Designing a minibinder against a Roseovarius RelE/ParE family toxin

The target is a type II toxin-antitoxin system RelE/ParE family toxin from Roseovarius.

Target sequence: MADPLWSARALASLTAQDDYLRPLNPAAADAVLSEIARLVALIADFPEMGRRIDGTGLRYHVTARYRYRVIYRVRGDRVEIVEVLHPRRG

Starting binder: HEEEEEEAEARRRKAFIILVRLKFLNNLDPDQRKKVHAILRDFRKNPSKTVPELVEELKAVFDDEDMKSLLDEVEDQFEDILEEEEEEEE

Predicted complex (target, then binder):
């Protein structure tokens, strides 16, 4: 599959999360982005790996360490990253 | 309106940094990663530096024509994303 597309919404979400985290812990901020990038690369190779969100045409998968939820869809021959949600505690 | 545009520009610059990190950092060797981290940190701290100037600095670190070409594509895709945001705001 071709290189994944990033929606404006997903980039805005990541930017806001990074802007909050990086001043507090820059190593963690880098690790979060690295993990998201690896998951997105896997999704590009295996677009059906994510769990389907019924009635929406969207899928999601959660990053292993930091548990960020990556929401995406398949558009023709490309994957589009629609949103990235901050993990919830508890 | 002028304050809103300055804030939007600052967000766009941060979003571009995020996109570069997502697309490239996992594919760089340790020396390249160190150089790219420094370049991105300087760009974030120096609002007078433009995106084209950032792209040129990054290309100097990349010695692979495929990575340089991908960076040009990322810059072009990012401009398309910005245009979509402006249209949707209306």
């Amino acid at each position: 599959m071709a290189d994944p597309l990033w929606s404006a919404r997903a980039l805005a979400s990541l930017t806001a999360q990074d802007d909050y985290l990086r001043p507090l812990n820059p190593a963690a901020a880098d690790a979060v982005l690295s993990e998201i990038a690896r998951l997105v690369a896997l999704i590009a190779d295996f677009p059906e790996m994510g769990r389907r969100i019924d009635g929406t045409g969207l899928r999601y998968h959660v990053t292993a360490r930091y548990r960020y939820r990556v929401i995406y869809r398949v558009r023709g021959d490309r994957v589009e990253i629609v949103e990235v949600l901050h993990p919830r505690r508890g | 309106h002028e304050e809103e545009e300055e804030e939007a520009e600052a967000r766009r610059r941060k979003a571009f940094i995020i996109l570069v990190r997502l697309k490239f950092l996992n594919n760089l060797d340790p020396d390249q990663r160190k150089k790219v981290h420094a370049i991105l940190r300087d760009f974030r701290k120096n609002p007078s530096k433009t995106v084209p100037e950032l792209v040129e600095e990054l290309k100097a670190v990349f010695d692979d024509e495929d990575m340089k070409s991908l960076l040009d594509e990322v810059e072009d895709q990012f401009e398309d994303i910005l245009e979509e945001e402006e249209e949707e705001e209306e």

Every structure and every effect on binding described here is predicted by computation, not measured.

1. The first mutant combines I18M, R44Y and L70V. Binder I18, in helix 1, lies against target L14, T15, D18 and L33; R44, in helix 2, forms salt bridges with target D18 and D19; L70, in helix 4, has no stable contact. The modeled complex suggests that binding matches the starting design, which remains the reference. Methionine trades target T15 for L11, tyrosine makes no lasting contact, and binder L25 settles against target D30, L33 and S34. The R44 salt bridges seem dispensable, or else compensated.

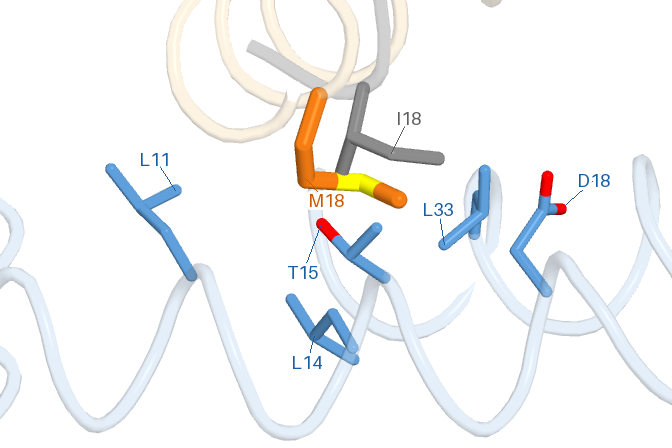
I18M among target L11, L14, T15, D18 and L33, with the old side chain gray, the new one orange and the target's residues blue. These views use one predicted model apiece and draw its polar contacts as dashes; the text goes by what most predictions agree on, which may be fewer bonds.

2. Next come R11L and L22F, both in helix 1. Binder R11 has no regular partner, while L22 rests on target W6, L14 and L33. Predicted binding is worse than that of the reference. Phenylalanine keeps target W6 and L14 and exchanges L33 for I36, A37 and V40, but binder L19 loses target W6 and L11. The larger ring may reach farther at its neighbor's expense, though R11L cannot be excluded.

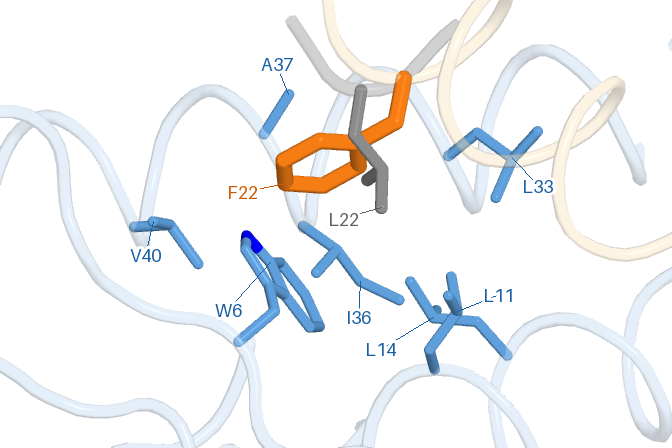
L22F with target W6, L11, L14, L33, I36, A37 and V40.

3. This mutant carries K14E, L70A and I81E. Binder K14, in helix 1, touches target T15 and pairs with D19; I81, in helix 4, touches target A8; L70 has no partner. Predicted affinity probably stays level with the reference. Binder E14 now puts a negative charge near target D19, and E81 only grazes target W6 and A8. Both look unfavorable, and the contacts do not explain the tolerance.

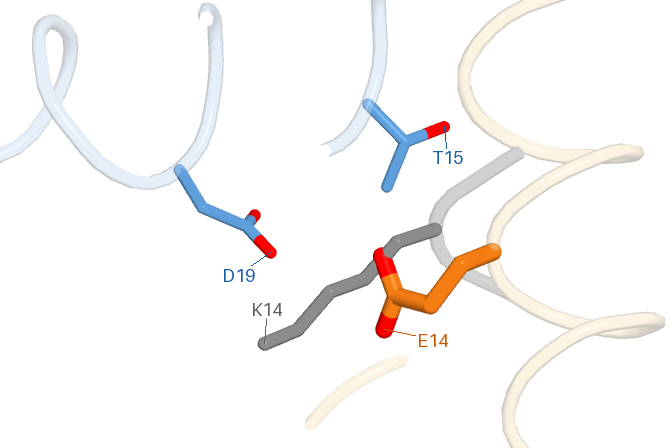
K14E beside target T15 and D19.

4. Here the changes are K14H, L19A and E85N. Binder K14 pairs with target D19, L19 in helix 1 covers target W6 and L11, and E85 in helix 4 touches target A8. The model suggests that this combination loosens binding. Histidine hydrogen-bonds to target D18 and D19, and asparagine retains A8, but alanine reaches neither W6 nor L11. Binder L22 also loses target L33. Uncovering that hydrophobic surface is the likeliest cost.

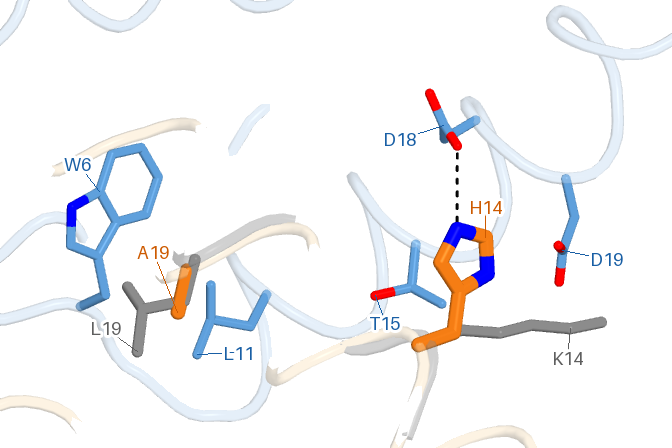
K14H and L19A with target W6, L11, T15, D18 and D19.

5. L22V and D76E alter a binder leucine that meets target W6, L14 and L33, and a helix 4 aspartate with no stable contact. Binding is predicted to be on par with the reference. Valine gives up target L14 but holds W6 and L33, and binder E73 gains a salt bridge to target R78. Position 22 apparently accommodates a smaller side chain.

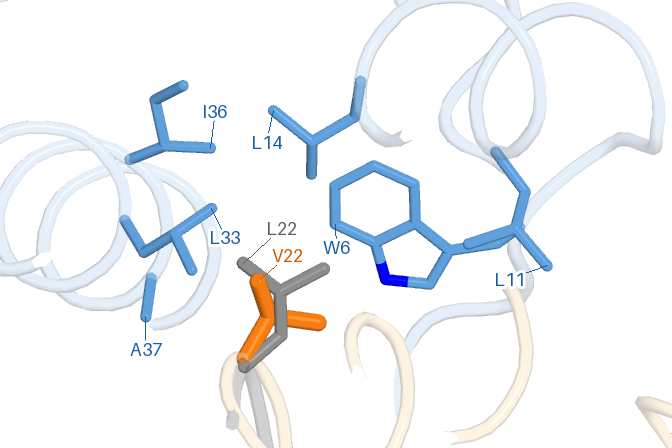
L22V with target W6, L11, L14, L33, I36 and A37.

6. Now I18T is paired with E85F. Binder I18 sits against target L14, T15, D18 and L33, and E85 against target A8. Predicted affinity probably rises, and this mutant becomes the reference. Threonine touches target L11 and T15 and hydrogen-bonds to T15, phenylalanine spans target A8 and A12, and binder E84 gains a hydrogen bond to the backbone of target A8. A hydroxyl suits a threonine partner, and a ring can cover small alanines, but the two contributions cannot be separated.

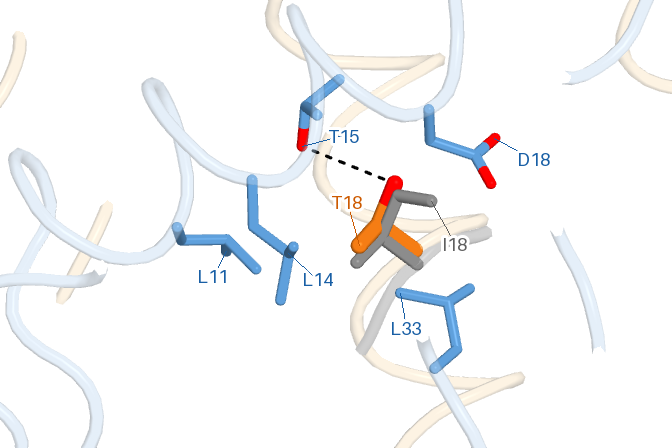
I18T with target L11, L14, T15, D18 and L33.

7. H37T, L70I and F85L follow. Binder H37, in helix 2, hydrogen-bonds to target D30, L70 brushes target D3, and F85 covers target A8 and A12. The modeled complex suggests no change in binding, so the reference stands. Residues 37 and 70 of the binder lose their contacts, leucine 85 keeps only target A8, and binder L25 gains target L33 and S34. Neither the histidine bond nor the ring appears essential.

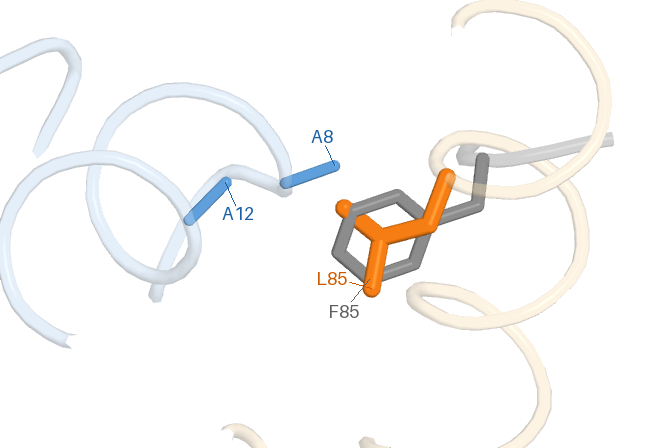
F85L beside target A8 and A12.

8. This mutant has L19H, N26V and Q77T. Binder L19 covers target W6 and L11; N26, in helix 1, hydrogen-bonds to the side chain and backbone of target S34; Q77, in helix 4, bonds to target D3. Predicted binding is worse than that of the reference. Histidine loses target W6, valine touches S34 without hydrogen bonding, and threonine lets go of D3. Binder T18 also loses its close fit against target L11 and T15. Any of these losses could contribute.

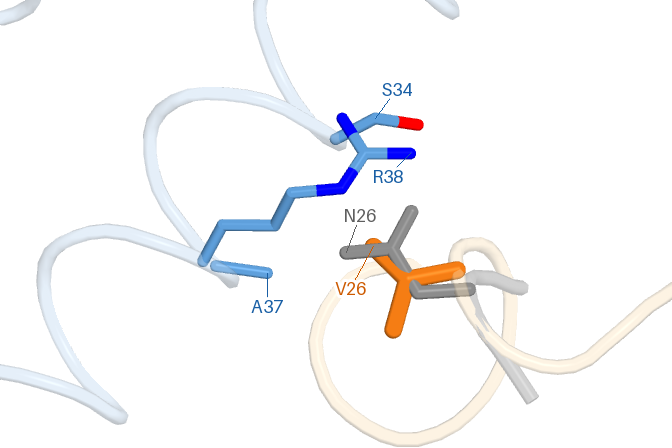
N26V near target S34, A37 and R38.

9. The changes are R21L, L25A and R44F. In helix 1, binder R21 pairs with target D18 and lies along R22 and L33, while L25 skims target D30; binder R44 pairs with target D19. Predicted affinity probably sinks far below the reference. Leucine keeps only target L33, alanine meets S34, and phenylalanine finds no partner. Binder T18, L19 and L22 lose target L11, W6 and L33, respectively. Since R44Y was tolerated earlier, the helix 1 changes are more suspect, although removing both arginines beside the target's aspartates may be what matters.

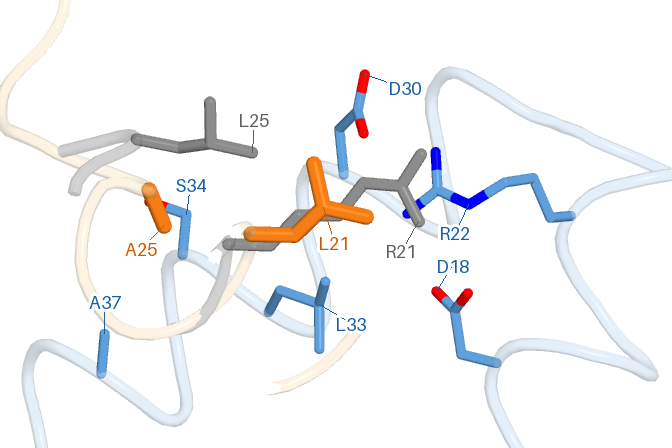
R21L and L25A with target D18, R22, D30, L33, S34 and A37.

10. K14Q, H37Y and R44K alter the binder's two salt bridges to target D19 and its hydrogen bond to target D30. The model suggests that binding is unchanged. Glutamine hydrogen-bonds to target D19 and tyrosine to D30, while lysine makes no lasting contact. Binder R21 also loses its salt bridge to target D18. Neutral hydrogen bonds seem adequate here, which argues against that salt bridge alone explaining the previous mutant.

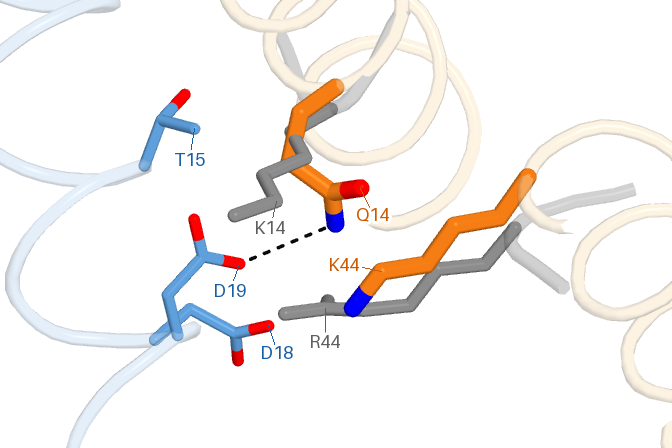
K14Q and R44K near target T15, D18 and D19.

11. Next are K23I, N26S and F85V. Binder K23, in helix 1, pairs with target D3 and bonds to the backbone of P4; N26 bonds to target S34; F85 covers target A8 and A12. Predicted binding is far worse than that of the reference. Isoleucine loses both loop partners, serine scarcely reaches target S34, and valine keeps only A8. Binder T18 also loses target L11 and its bond to T15. Releasing several anchors together may unseat helix 1, but no single change is isolated.

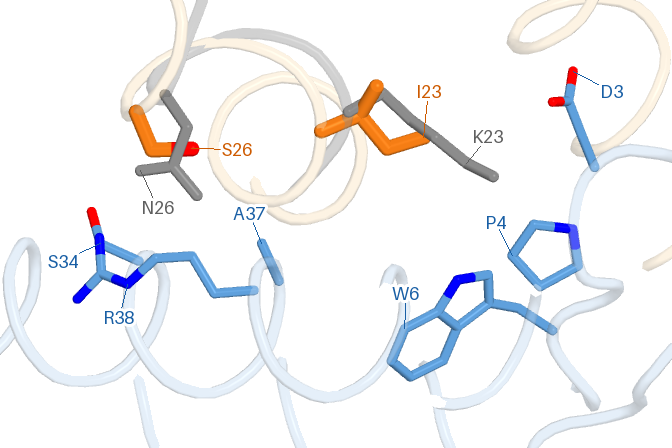
N26S and K23I with target D3, P4, W6, S34, A37 and R38.

12. A15L and L19Y enlarge two helix 1 residues. Binder A15 touches target L11, and L19 touches target W6 and L11. Predicted affinity probably stays level, and neither change is kept. Leucine extends to target A12 and T15, and tyrosine preserves both contacts of the old leucine. Binder K23 and E84 lose their bonds to the target backbone, perhaps offsetting the added coverage.

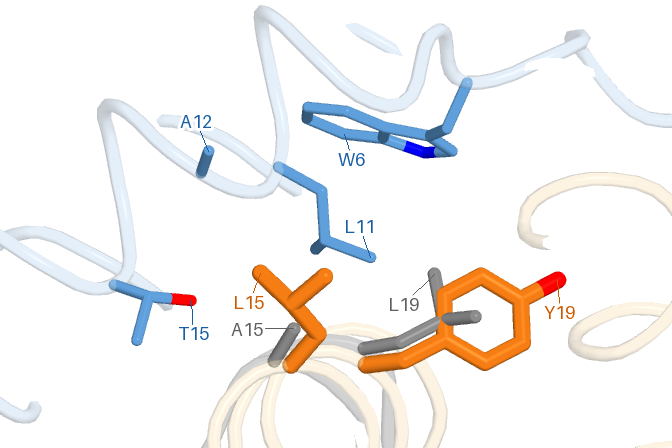
A15L and L19Y with target W6, L11, A12 and T15.

13. K14N and L19Q replace the binder lysine paired with target D19 and the leucine over target W6 and L11. The modeled complex suggests weaker binding than the reference. Asparagine still hydrogen-bonds to target D19, but glutamine loses W6 and only skims L11. Given the tolerance for other residues at binder position 14, the likelier cause is position 19, where alanine and histidine also lost target W6 in mutants predicted to bind worse.

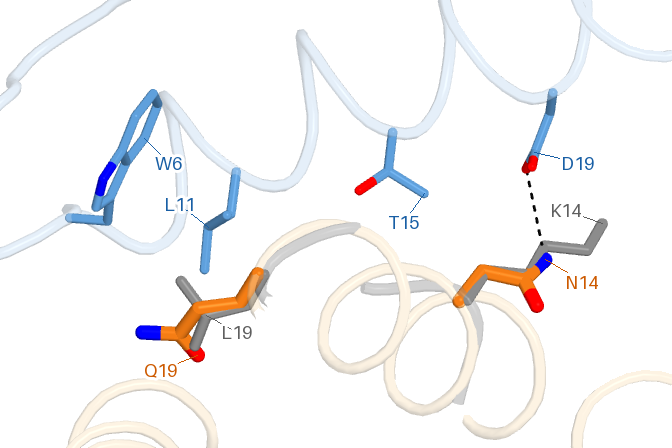
K14N and L19Q with target W6, L11, T15 and D19.

14. A15L returns, now with H1S and E79K. Binder A15 touches target L11; neither H1 at the N-terminus nor E79 in helix 4 has a stable contact. Predicted binding is better than that of the reference, and all three changes are carried forward. Leucine again covers target L11, A12 and T15, while the other two remain without partners and binder F78 loses target L11. Fuller hydrophobic coverage is a plausible reason, this time with binder L19 intact, but the other changes may contribute.

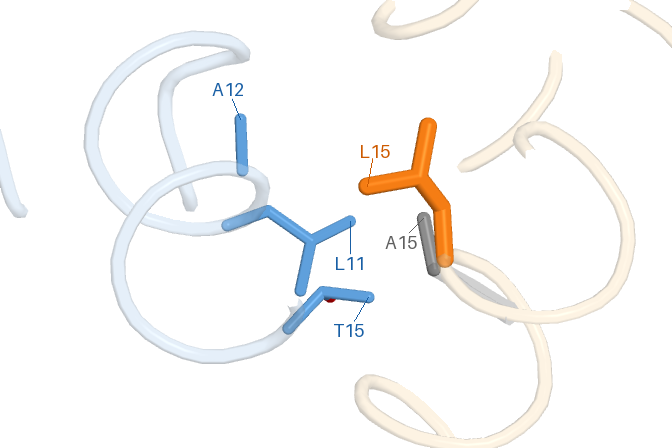
A15L against target L11, A12 and T15.

15. This mutant combines F16L and N27K in helix 1 with D42E in helix 2. None of these binder residues holds a steady contact with the target. Predicted affinity probably rises, making this the new reference. The replacements have no partners either, and the only difference is that binder E73 approaches the like-charged target D3. The contacts do not explain the gain; an effect on the binder's own helices is possible.

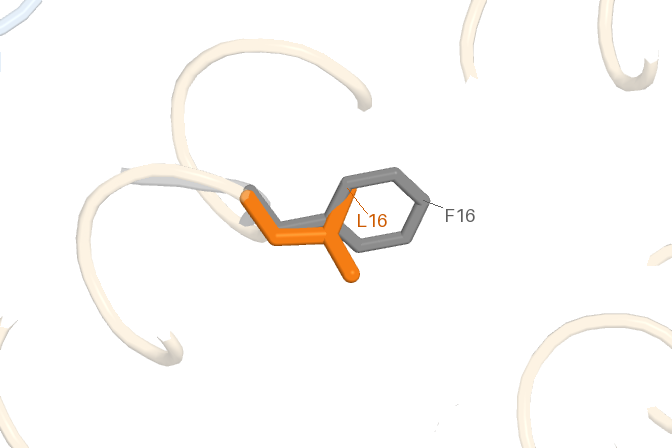
F16L, with no target residue close enough to be drawn.

16. N26T, H37D and F85A alter the binder residues that bond to target S34, bond to D30, and cover A8 and A12, respectively. The model suggests that binding is unchanged, and the reference stays. Threonine touches target S34 without hydrogen bonding, aspartate leaves D30, and alanine scarcely meets A8; binder E84 gains target S7. These lost interactions seem expendable with the rest of this interface in place.

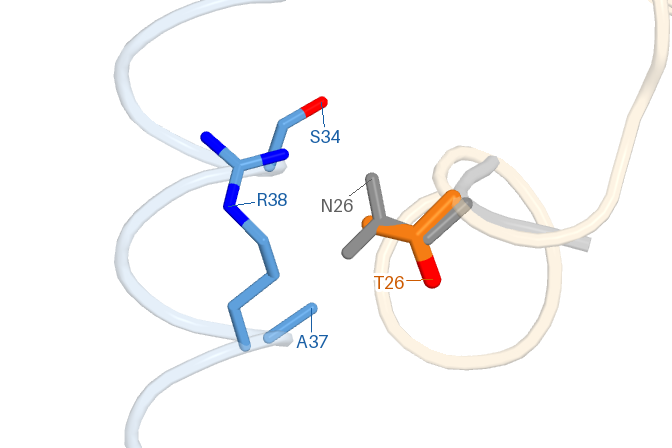
N26T near target S34, A37 and R38.

17. K35Q, in helix 2, and K49M, in a loop, remove two binder lysines that have no regular target partner. Predicted binding is on par with the reference. Neither replacement makes a contact, so these charges appear to matter little for recognition.

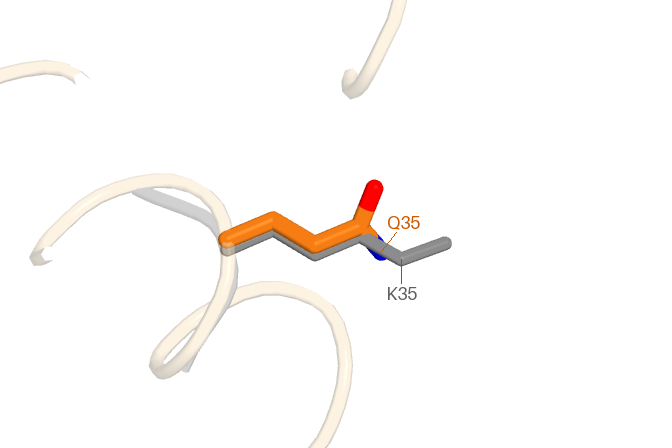
K35Q, with no target residue close enough to be drawn.

18. Here the changes are L15M, L22E and E84R. Binder L15 covers target L11, A12 and T15; L22 meets target W6, L14 and L33; E84, in helix 4, bonds to the backbone of target A8. Predicted affinity probably stays level with the reference. Methionine keeps the same partners, arginine loses target A8, and glutamate hydrogen-bonds to target W6 while touching A37. Bonding to the indole may compensate for lost hydrophobic contact, so binder position 22 need not be nonpolar.

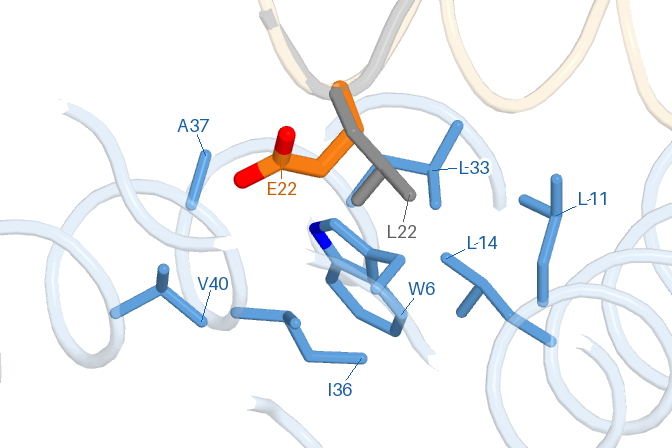
L22E with target W6, L11, L14, L33, I36, A37 and V40.

19. N26T is now paired with E75L. Binder N26 hydrogen-bonds to target S34, and E75, in helix 4, has no stable contact. The modeled complex suggests no change in binding, and neither change is kept. Threonine again rests against target S34 without the hydrogen bonds, and leucine finds no partner. Losing those bonds is therefore unlikely, by itself, to explain the predicted declines in the mutants containing N26V and N26S.

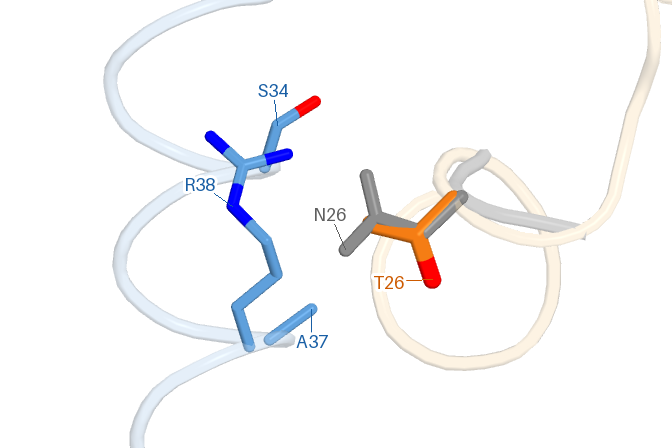
N26T beside target S34, A37 and R38.

The best design is mutant 15, which carries H1S, A15L, F16L, I18T, N27K, D42E, E79K and E85F. It is predicted to bind far better than the starting design, with a confidently modeled interface.

Final binder: SEEEEEEAEARRRKLLITLVRLKFLNKLDPDQRKKVHAILREFRKNPSKTVPELVEELKAVFDDEDMKSLLDEVEDQFKDILEEFEEEEE

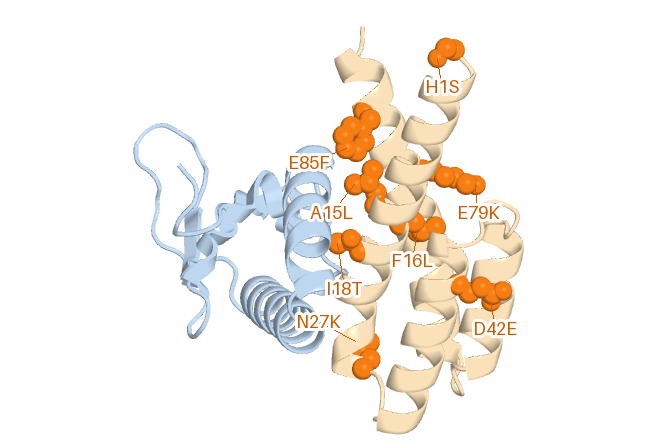
The final complex, with the target pale blue, the binder pale orange and the side chains that differ from the start as orange spheres.

The predictions favor a binder whose first helix covers target W6, L11, L14, T15 and L33. Binder position 19 gives the most consistent signal: leucine, or the tolerated tyrosine, spans target W6 and L11, whereas alanine, histidine and glutamine appear only in mutants predicted to bind worse. Leucine or methionine suits binder position 15, and threonine at 18 offers a hydrogen bond to target T15. Binder position 22 accepts leucine, valine or glutamate, but phenylalanine is best avoided because it may displace L19.

Around this core, the predictions favor keeping binder R21 near target D18, K23 at target D3 and P4, and L25 near target D30, with asparagine or threonine at 26 against target S34. The evidence for R21, K23 and L25 comes only from combined changes, but stripping several of these contacts together accompanies the largest predicted losses. Binder positions 14, 37 and 44 are more forgiving. Helix 4 adds contacts around target A8 through binder I81, E84 and F85, though each has been replaced in some mutant without a predicted penalty. Above all, avoid changes that pull binder residues 18 and 19 away from target W6, L11 and T15.